# Side-chain variants of a minibinder against Acetobacter alkylhydroperoxidase

The target is alkylhydroperoxidase from Acetobacter.

Target sequence: MARFSVKPLRWEPYLPPVDVAVATAAQLAAMQVTPSGIKISPYVRTLAHDPQSYIARTQLYNHIMYAKEGLAQHDRELVALVTSLINGCVYCASVHARKYISLTDRGDIVQELYVHGIGGTFDTRIKALIDFCYHLAVSPVKIDEKSGESLKNHGFTCSEIVDVIKTVAIFSMANRLMHTLGHARSAQDRA

Starting binder sequence: MTKEEKERRQIRKLVKYLKKALIEERKTMSKEELLNLVLQYFDQFEITDEMMKELKAFVRENL

In silico complex, binder last:
Amino acid sequence: MARFSVKPLRWEPYLPPVDVAVATAAQLAAMQVTPSGIKISPYVRTLAHDPQSYIARTQLYNHIMYAKEGLAQHDRELVALVTSLINGCVYCASVHARKYISLTDRGDIVQELYVHGIGGTFDTRIKALIDFCYHLAVSPVKIDEKSGESLKNHGFTCSEIVDVIKTVAIFSMANRLMHTLGHARSAQDRA
Amino acid sequence: MTKEEKERRQIRKLVKYLKKALIEERKTMSKEELLNLVLQYFDQFEITDEMMKELKAFVRENL
């Protein structure tokens, strides 16, 4: 089982990321490079090898994660965290755990997830959301008609349920990109 | 100059640049939208949790 933490991690690519100094105009535009090019993450620079897919992915990602309407931002972060735990993405779990805590002050939820997994003790609304995410994220998918009904019974609207589904889907993509293109490392280990 | 000193200097440059960008975006974005933009910067740049807190505080206190 992957070792999950709330501590900041670095992501180090397996493939050489785009070097900003020699990047093409399309790559620079896709990365939204500052005039100095300083501190673009190596993950973004790795994805910038295909600038068109990076632009499209980023537009979709930003809408799914930061839209004003629909599912509350903290619920999107919880869904991202749970999906990352199921897929074993240590880096994504660290980031989205910290974002969730920043939004909610609920470090207890994150601790329960890290210690006991999805089988931990949660209030019924959070448990319903965690269970839905689990059933959708696993392969093969274990969603049935009762899955959506459970979320509705806990006060999620149809549009919010669609947002949950989209968040699981985008993080299933993100987790696979993170796992295949690089690995997590402690931010304190500067090797 | 040590590796850590070089990194802190680059971090300060990035933070200064991002504050300028937030000031410019204030012309068309609400405070809530600016706080979300800080989270997008965190996704795109090598921004520490400390930098993210600083940028959020800047938005809340000055914009």

Every structure and binding effect described here is computed, not measured.

## Candidate 1: D43R

Problem: Is the D43R variant worth synthesizing if the goal is tighter binding?

Solution: No, it is predicted to bind far worse. In the binder's second helix, D43 hydrogen-bonds to target Y66 and forms a salt bridge with target K99. The variant has no reliable bound structure, but a positive arginine would plausibly repel that lysine. The starting design remains the parent sequence, the best so far and the base for new mutations.

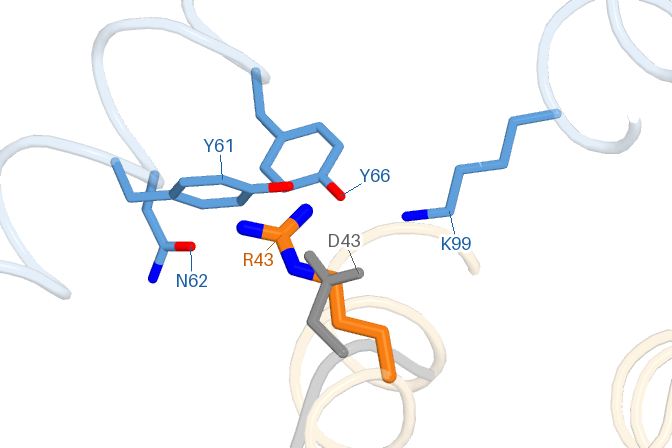
D43R laid onto the parent's pose, with the old side chain gray, the new one orange, and target Y61, N62, Y66 and K99 blue. In every panel, a dashed line is a polar contact in that particular model; only those that persist from model to model count as bonds in the text.

## Candidate 2: D49E

Problem: Does D49E strengthen the binder's hold on the target?

Solution: No, predicted binding gets weaker. D49, in the binder's third helix, rests against target R98 and forms a salt bridge with it. Glutamate keeps the charge but adds a methylene, so reach may matter here, although the variant's placement is too uncertain to confirm this. D49 stays.

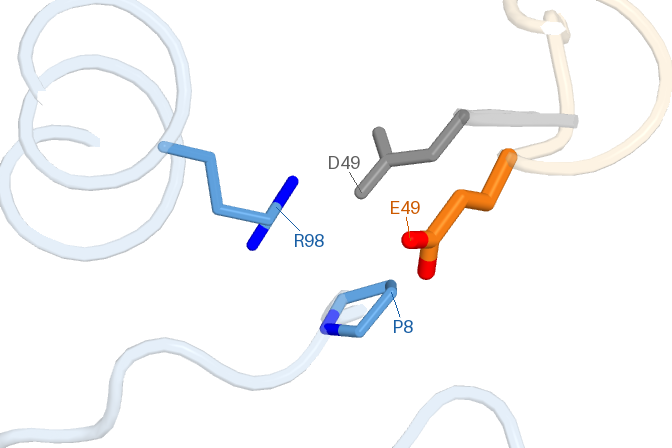
D49E with target P8 and R98.

## Candidate 3: E7Q, L14I and F42L

Problem: Should E7Q, L14I and F42L go into affinity maturation?

Solution: No, together they are predicted to undermine binding badly. In the binder's first helix, E7 grazes target K39 and L14 leans on it, while F42 in the second helix lies against target K99. Poorer packing around these lysines is possible, but no dependable complex emerges and no single mutation can be blamed. None is kept.

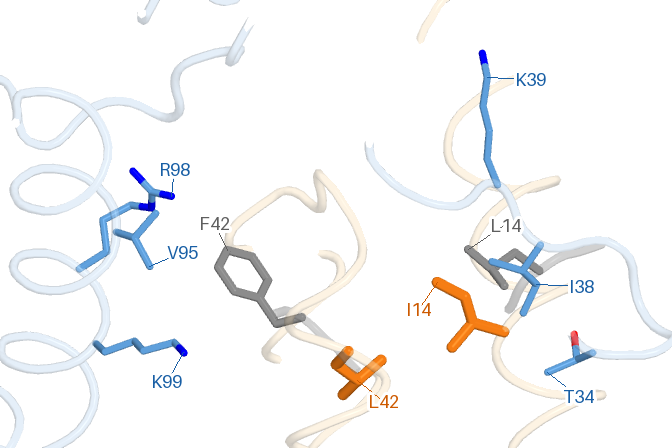
L14I and F42L with target residues including I38, K39, R98 and K99.

## Candidate 4: F45Y

Problem: Would F45Y bind less well than the parent sequence?

Solution: No, it is predicted to bind better. F45, in the loop after the binder's second helix, touches target T34 and I40. Tyrosine sits against target I38 and I40 and adds a hydrogen bond to the backbone of target Q32. Its hydroxyl likely supplies a polar anchor while the ring preserves nonpolar packing. F45Y joins the parent sequence.

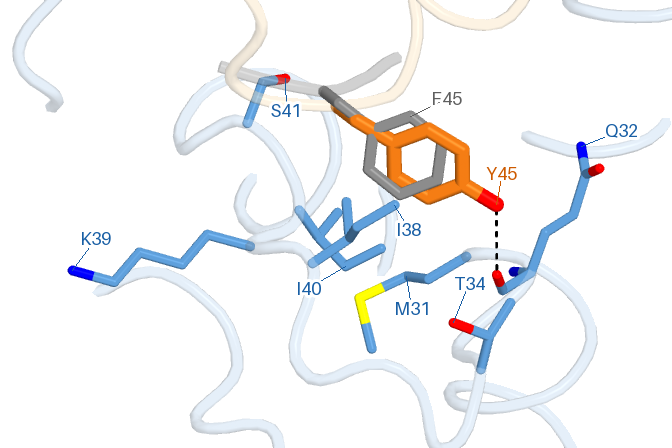
F45Y with target residues including Q32, T34, I38 and I40.

## Candidate 5: E46Y

Problem: Is E46Y worth making in pursuit of tighter binding?

Solution: No, it is expected to bind far worse. Binder loop residue E46 makes a backbone-to-backbone hydrogen bond with target K39 and rests against target K39 and P42. The variant cannot be placed with confidence. Losing a negative charge near the lysine may contribute, though the contacts do not settle the cause. E46 stays.

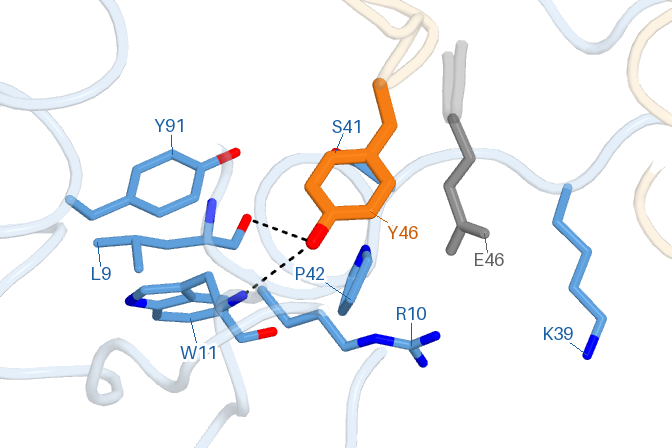
E46Y with target residues including R10, K39, S41 and P42.

## Candidate 6: Q44D

Problem: Does Q44D tighten the binder's grip?

Solution: No, modelled binding gets much weaker. At the end of the binder's second helix, Q44 hydrogen-bonds to target Y54 and the backbone of target M31, touches target V44, and pairs its backbone with that of target S41. The variant's binding mode is unresolved, but aspartate is shorter and its side chain lacks a hydrogen-bond donor, so it probably cannot sustain this network. Q44 stays.

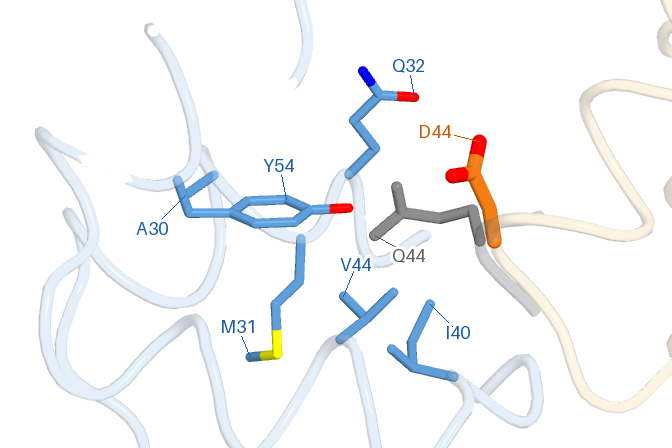
Q44D with target A30, M31, Q32, I40, V44 and Y54.

## Candidate 7: Q44F

Problem: Does Q44F belong in an affinity-maturation round?

Solution: No, it is predicted to damage binding severely. Phenylalanine offers bulk but no polar group to replace glutamine's hydrogen bonds to target M31 and Y54. That is a likely cause, though there is no trustworthy structure to check it against. The parent sequence is unchanged.

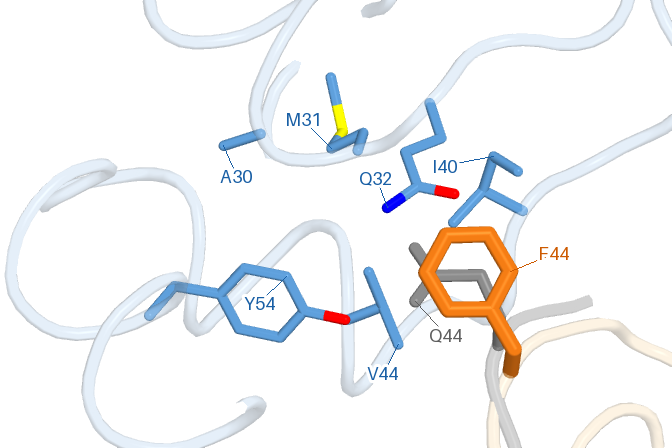
Q44F with target residues including M31, V44 and Y54.

## Candidate 8: Q44M

Problem: Would Q44M hold the target less well than the parent sequence does?

Solution: Yes, it is predicted to bind less well. Methionine keeps the backbone pairing with target S41 and lies against target Q32, but loses the hydrogen bonds to target M31 and Y54. Other contacts shift too: binder E7 gains a salt bridge to target K39, while binder Y45 leaves target I38. Flexible packing seems a poor substitute for polar bonds here, and Q44 stays.

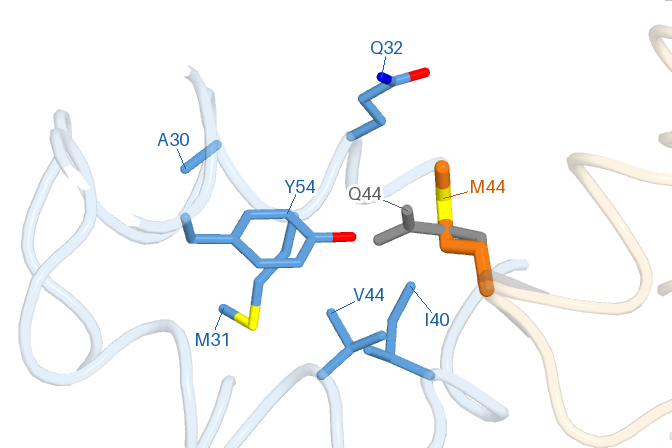
Q44M with target residues including M31, Q32 and Y54.

## Candidate 9: N36D

Problem: Is N36D worth synthesizing for higher affinity?

Solution: No, it is computed to bind worse. N36, in the binder's second helix, touches target Y66 and hydrogen-bonds to its backbone. Aspartate keeps the touch but loses the bond, while both it and binder E32 gain salt bridges to target K68. The amide's backbone bond appears to be worth more than these charge pairs. N36 stays.

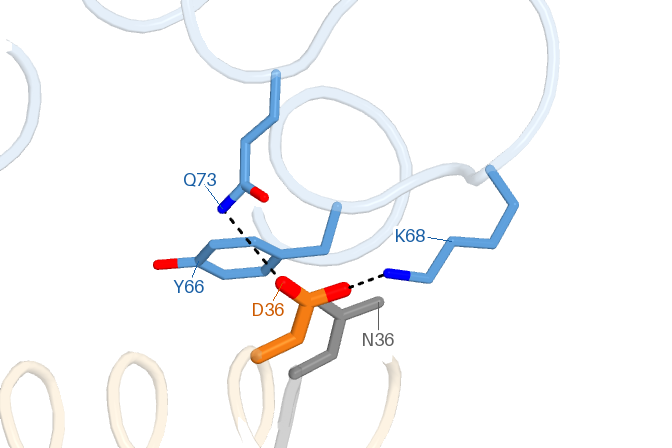
N36D with target Y66, K68 and Q73.

## Candidate 10: L14Y

Problem: Does L14Y strengthen how the binder holds on?

Solution: Yes, it strengthens predicted binding. In the current parent sequence, first-helix residue L14 rests on target I38. Tyrosine keeps that contact, extends onto target G37 and hydrogen-bonds to its backbone. Glycine leaves its backbone accessible, which may suit a long ring tipped with a hydroxyl. L14Y is carried forward alongside F45Y.

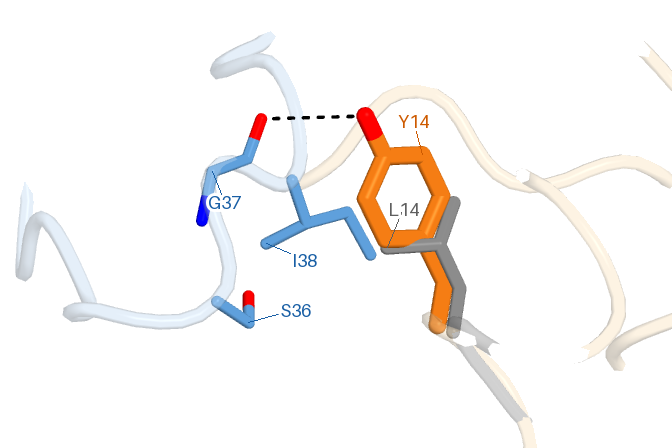
L14Y with target S36, G37 and I38.

## Candidate 11: Q44S, Y45S and E46A

Problem: Should Q44S, Y45S and E46A advance to affinity maturation?

Solution: No, the set is expected to weaken binding greatly. In the parent sequence, this stretch bonds to the target backbone at M31, Q32, K39 and S41, and binder Y45 covers target T34, I38 and I40. Shrinking all three side chains probably removes too much reach and surface, and no convincing complex results. The set is dropped.

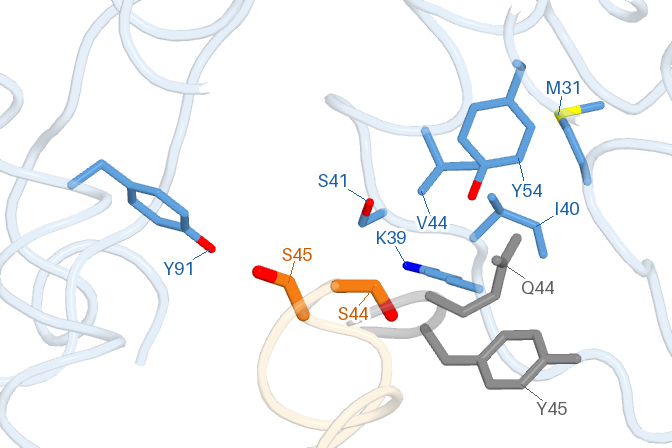
Q44S and Y45S laid onto the parent's pose, with target residues including M31, I40, S41 and Y54.

## Candidate 12: Y14D, Q44F and Y45G

Problem: Would a variant with Y14D, Q44F and Y45G bind less well than the parent sequence?

Solution: Yes, far less well by prediction. Binder D14 keeps target I38 but loses target G37. Binder F44 meets target V33, V44 and Y61 and retains the backbone pairing with target S41, but gives up the bonds to target M31 and Y54. Binder G45 only brushes the target, and binder N36 loses its bond to target Y66. These losses probably add up, although their shares cannot be separated. The parent sequence stands.

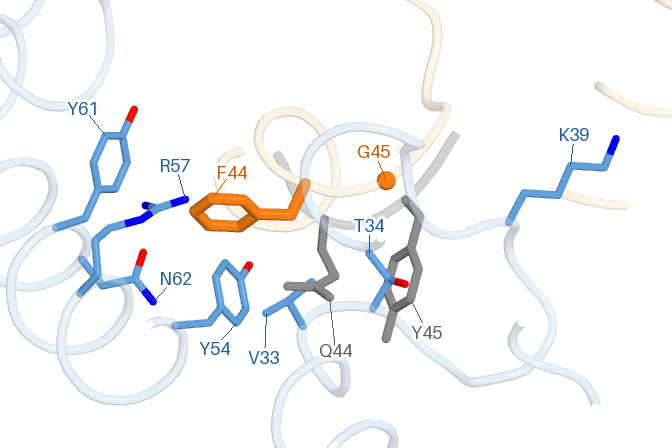
Q44F and Y45G with target residues including V33, T34, Y54 and Y61.

## Candidate 13: Y17I, Y45E and D49E

Problem: Is combining Y17I, Y45E and D49E worth a synthesis?

Solution: No, predicted binding is far worse. Y17, in the binder's first helix, lies against target T34 and S36. The set removes this ring, puts a charge where binder Y45 meets nonpolar target I38 and I40, and repeats D49E, which was unfavorable alone. Each could contribute, but the new contacts cannot be assigned reliably. None is kept.

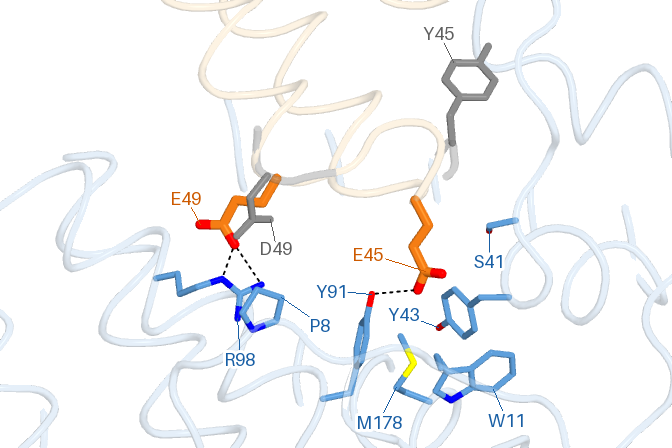
Y45E and D49E with target residues including P8, S41, Y91 and R98.

## Candidate 14: E46G

Problem: Does E46G give the binder a firmer hold?

Solution: No, computed binding becomes much weaker. Binder E46 lies along target K39, S41 and P42. Glycine could in principle keep the backbone bond to target K39, but it has no side chain to pack and may loosen the loop. No well-defined complex is available to test that idea. E46 stays.

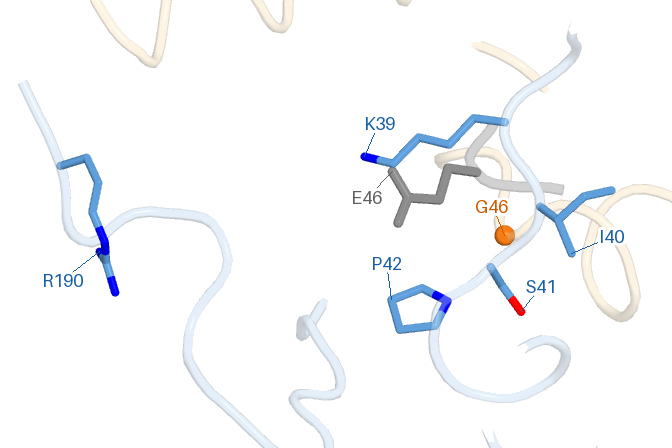
E46G with target K39, I40, S41, P42 and R190.

## Candidate 15: Q40P

Problem: Should Q40P be included in affinity maturation?

Solution: No, it is predicted to undermine binding sharply. Q40, within the binder's second helix, hydrogen-bonds to target N62 and nestles against target N62 and Y66. Proline removes the side-chain amide and tends to disrupt helices, and either effect could explain why the variant finds no clear placement. Q40 stays.

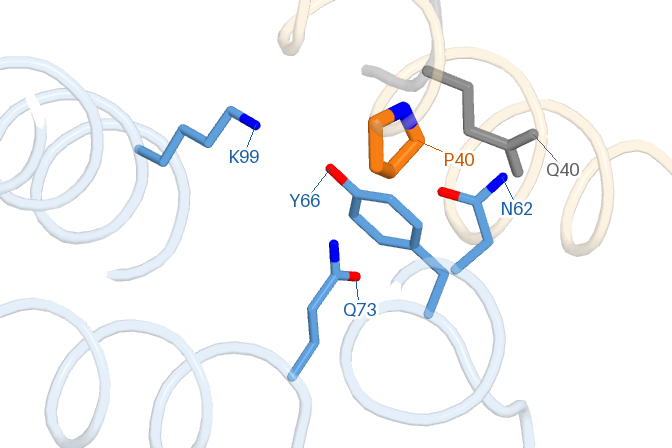
Q40P laid onto the parent's pose, with target N62, Y66, Q73 and K99.

## Candidate 16: Y14D, E32S and Q44R

Problem: Would Y14D, E32S and Q44R together bind less well than the parent sequence?

Solution: No, the combination is predicted to bind better. Binder R44 keeps glutamine's bonds to target M31, S41 and Y54, adds one to the backbone of target A30, and rests against target M31 and Q32 instead of V44. Binder D14 loses target G37 but keeps target I38, which binder Y17 now touches too. In the second helix, E32S gives up a glancing contact with target K68.

Arginine's length and hydrogen-bond donors offer a plausible explanation, but no candidate isolates its effect. All three mutations enter the parent sequence.

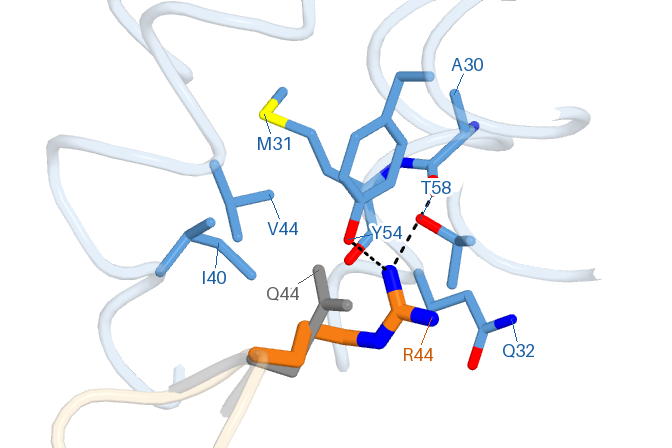
Q44R with target residues including A30, M31, Q32 and Y54.

## Candidate 17: Y17Q, L39M and E46Y

Problem: Is a variant with Y17Q, L39M and E46Y worth making for tighter binding?

Solution: No, it is expected to bind worse. Binder Q17 keeps target S36 and I38 but loses target T34 and P35. M39, in the binder's second helix, adds target K99 to leucine's contact with target Y66. Binder Y46 keeps the backbone bond to target K39 but no longer rests on target S41.

Binder R44 also gains a hydrogen bond to target Q32 while losing those to target A30 and Y54 and its packing against target M31. That disturbance and the missing Y17 ring may outweigh the gains. The set is dropped.

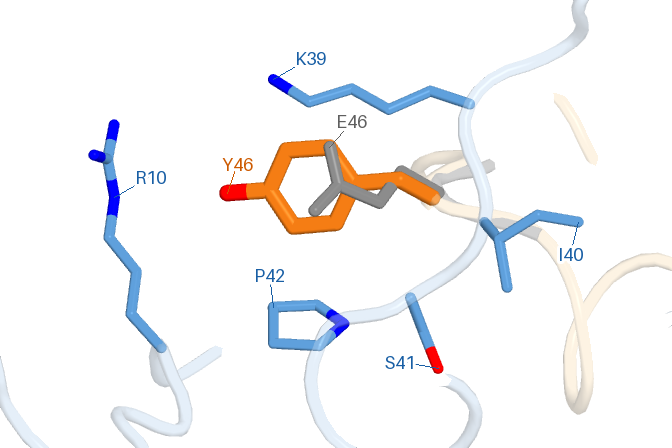
E46Y with target R10, K39, I40, S41 and P42.

## The resulting design

Candidate 16 is the best overall and is predicted to bind far better than the starting design, from which it differs by L14D, E32S, Q44R and F45Y.

Final binder sequence: MTKEEKERRQIRKDVKYLKKALIEERKTMSKSELLNLVLQYFDRYEITDEMMKELKAFVRENL

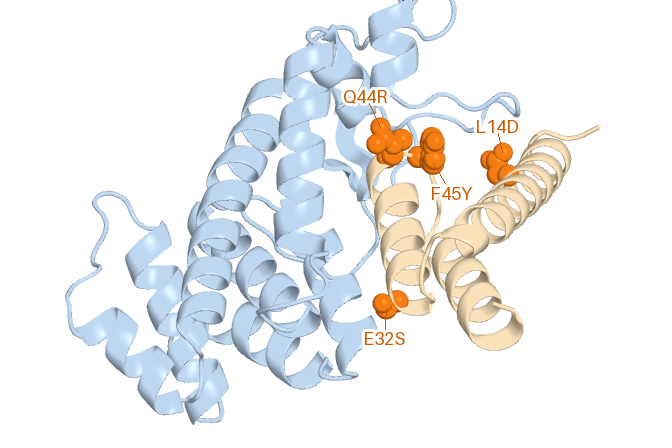
The whole final complex, with the target pale blue, the binder pale orange and the side chains that differ from the start as orange spheres.

## What this target wants from a binder

The predictions favor an interface built around binder positions 44 to 46, which engage the target backbone between A30 and S41. Position 44 suits a long hydrogen-bond donor: glutamine, or arginine as in the best combination. Aspartate, phenylalanine and methionine all fare worse. Position 45 favors tyrosine, which both packs and hydrogen-bonds, and position 46 favors glutamate over glycine or tyrosine.

In the first helix, binder Y17 covers the target loop from T34 to I38, though it is never varied alone. Tyrosine beats leucine at position 14, yet the best design carries aspartate there, so that ring appears helpful but not essential.

Elsewhere, the predictions favor the amides of binder N36 and Q40 against target Y66 and N62, and the short acids of binder D43 and D49 against target K99 and R98. They argue against reversing the charge at 43, lengthening the acid at 49, putting proline at 40 or shrinking positions 44 to 46 together. They also caution against trading a hydrogen bond to the target backbone for new salt bridges, as N36D does.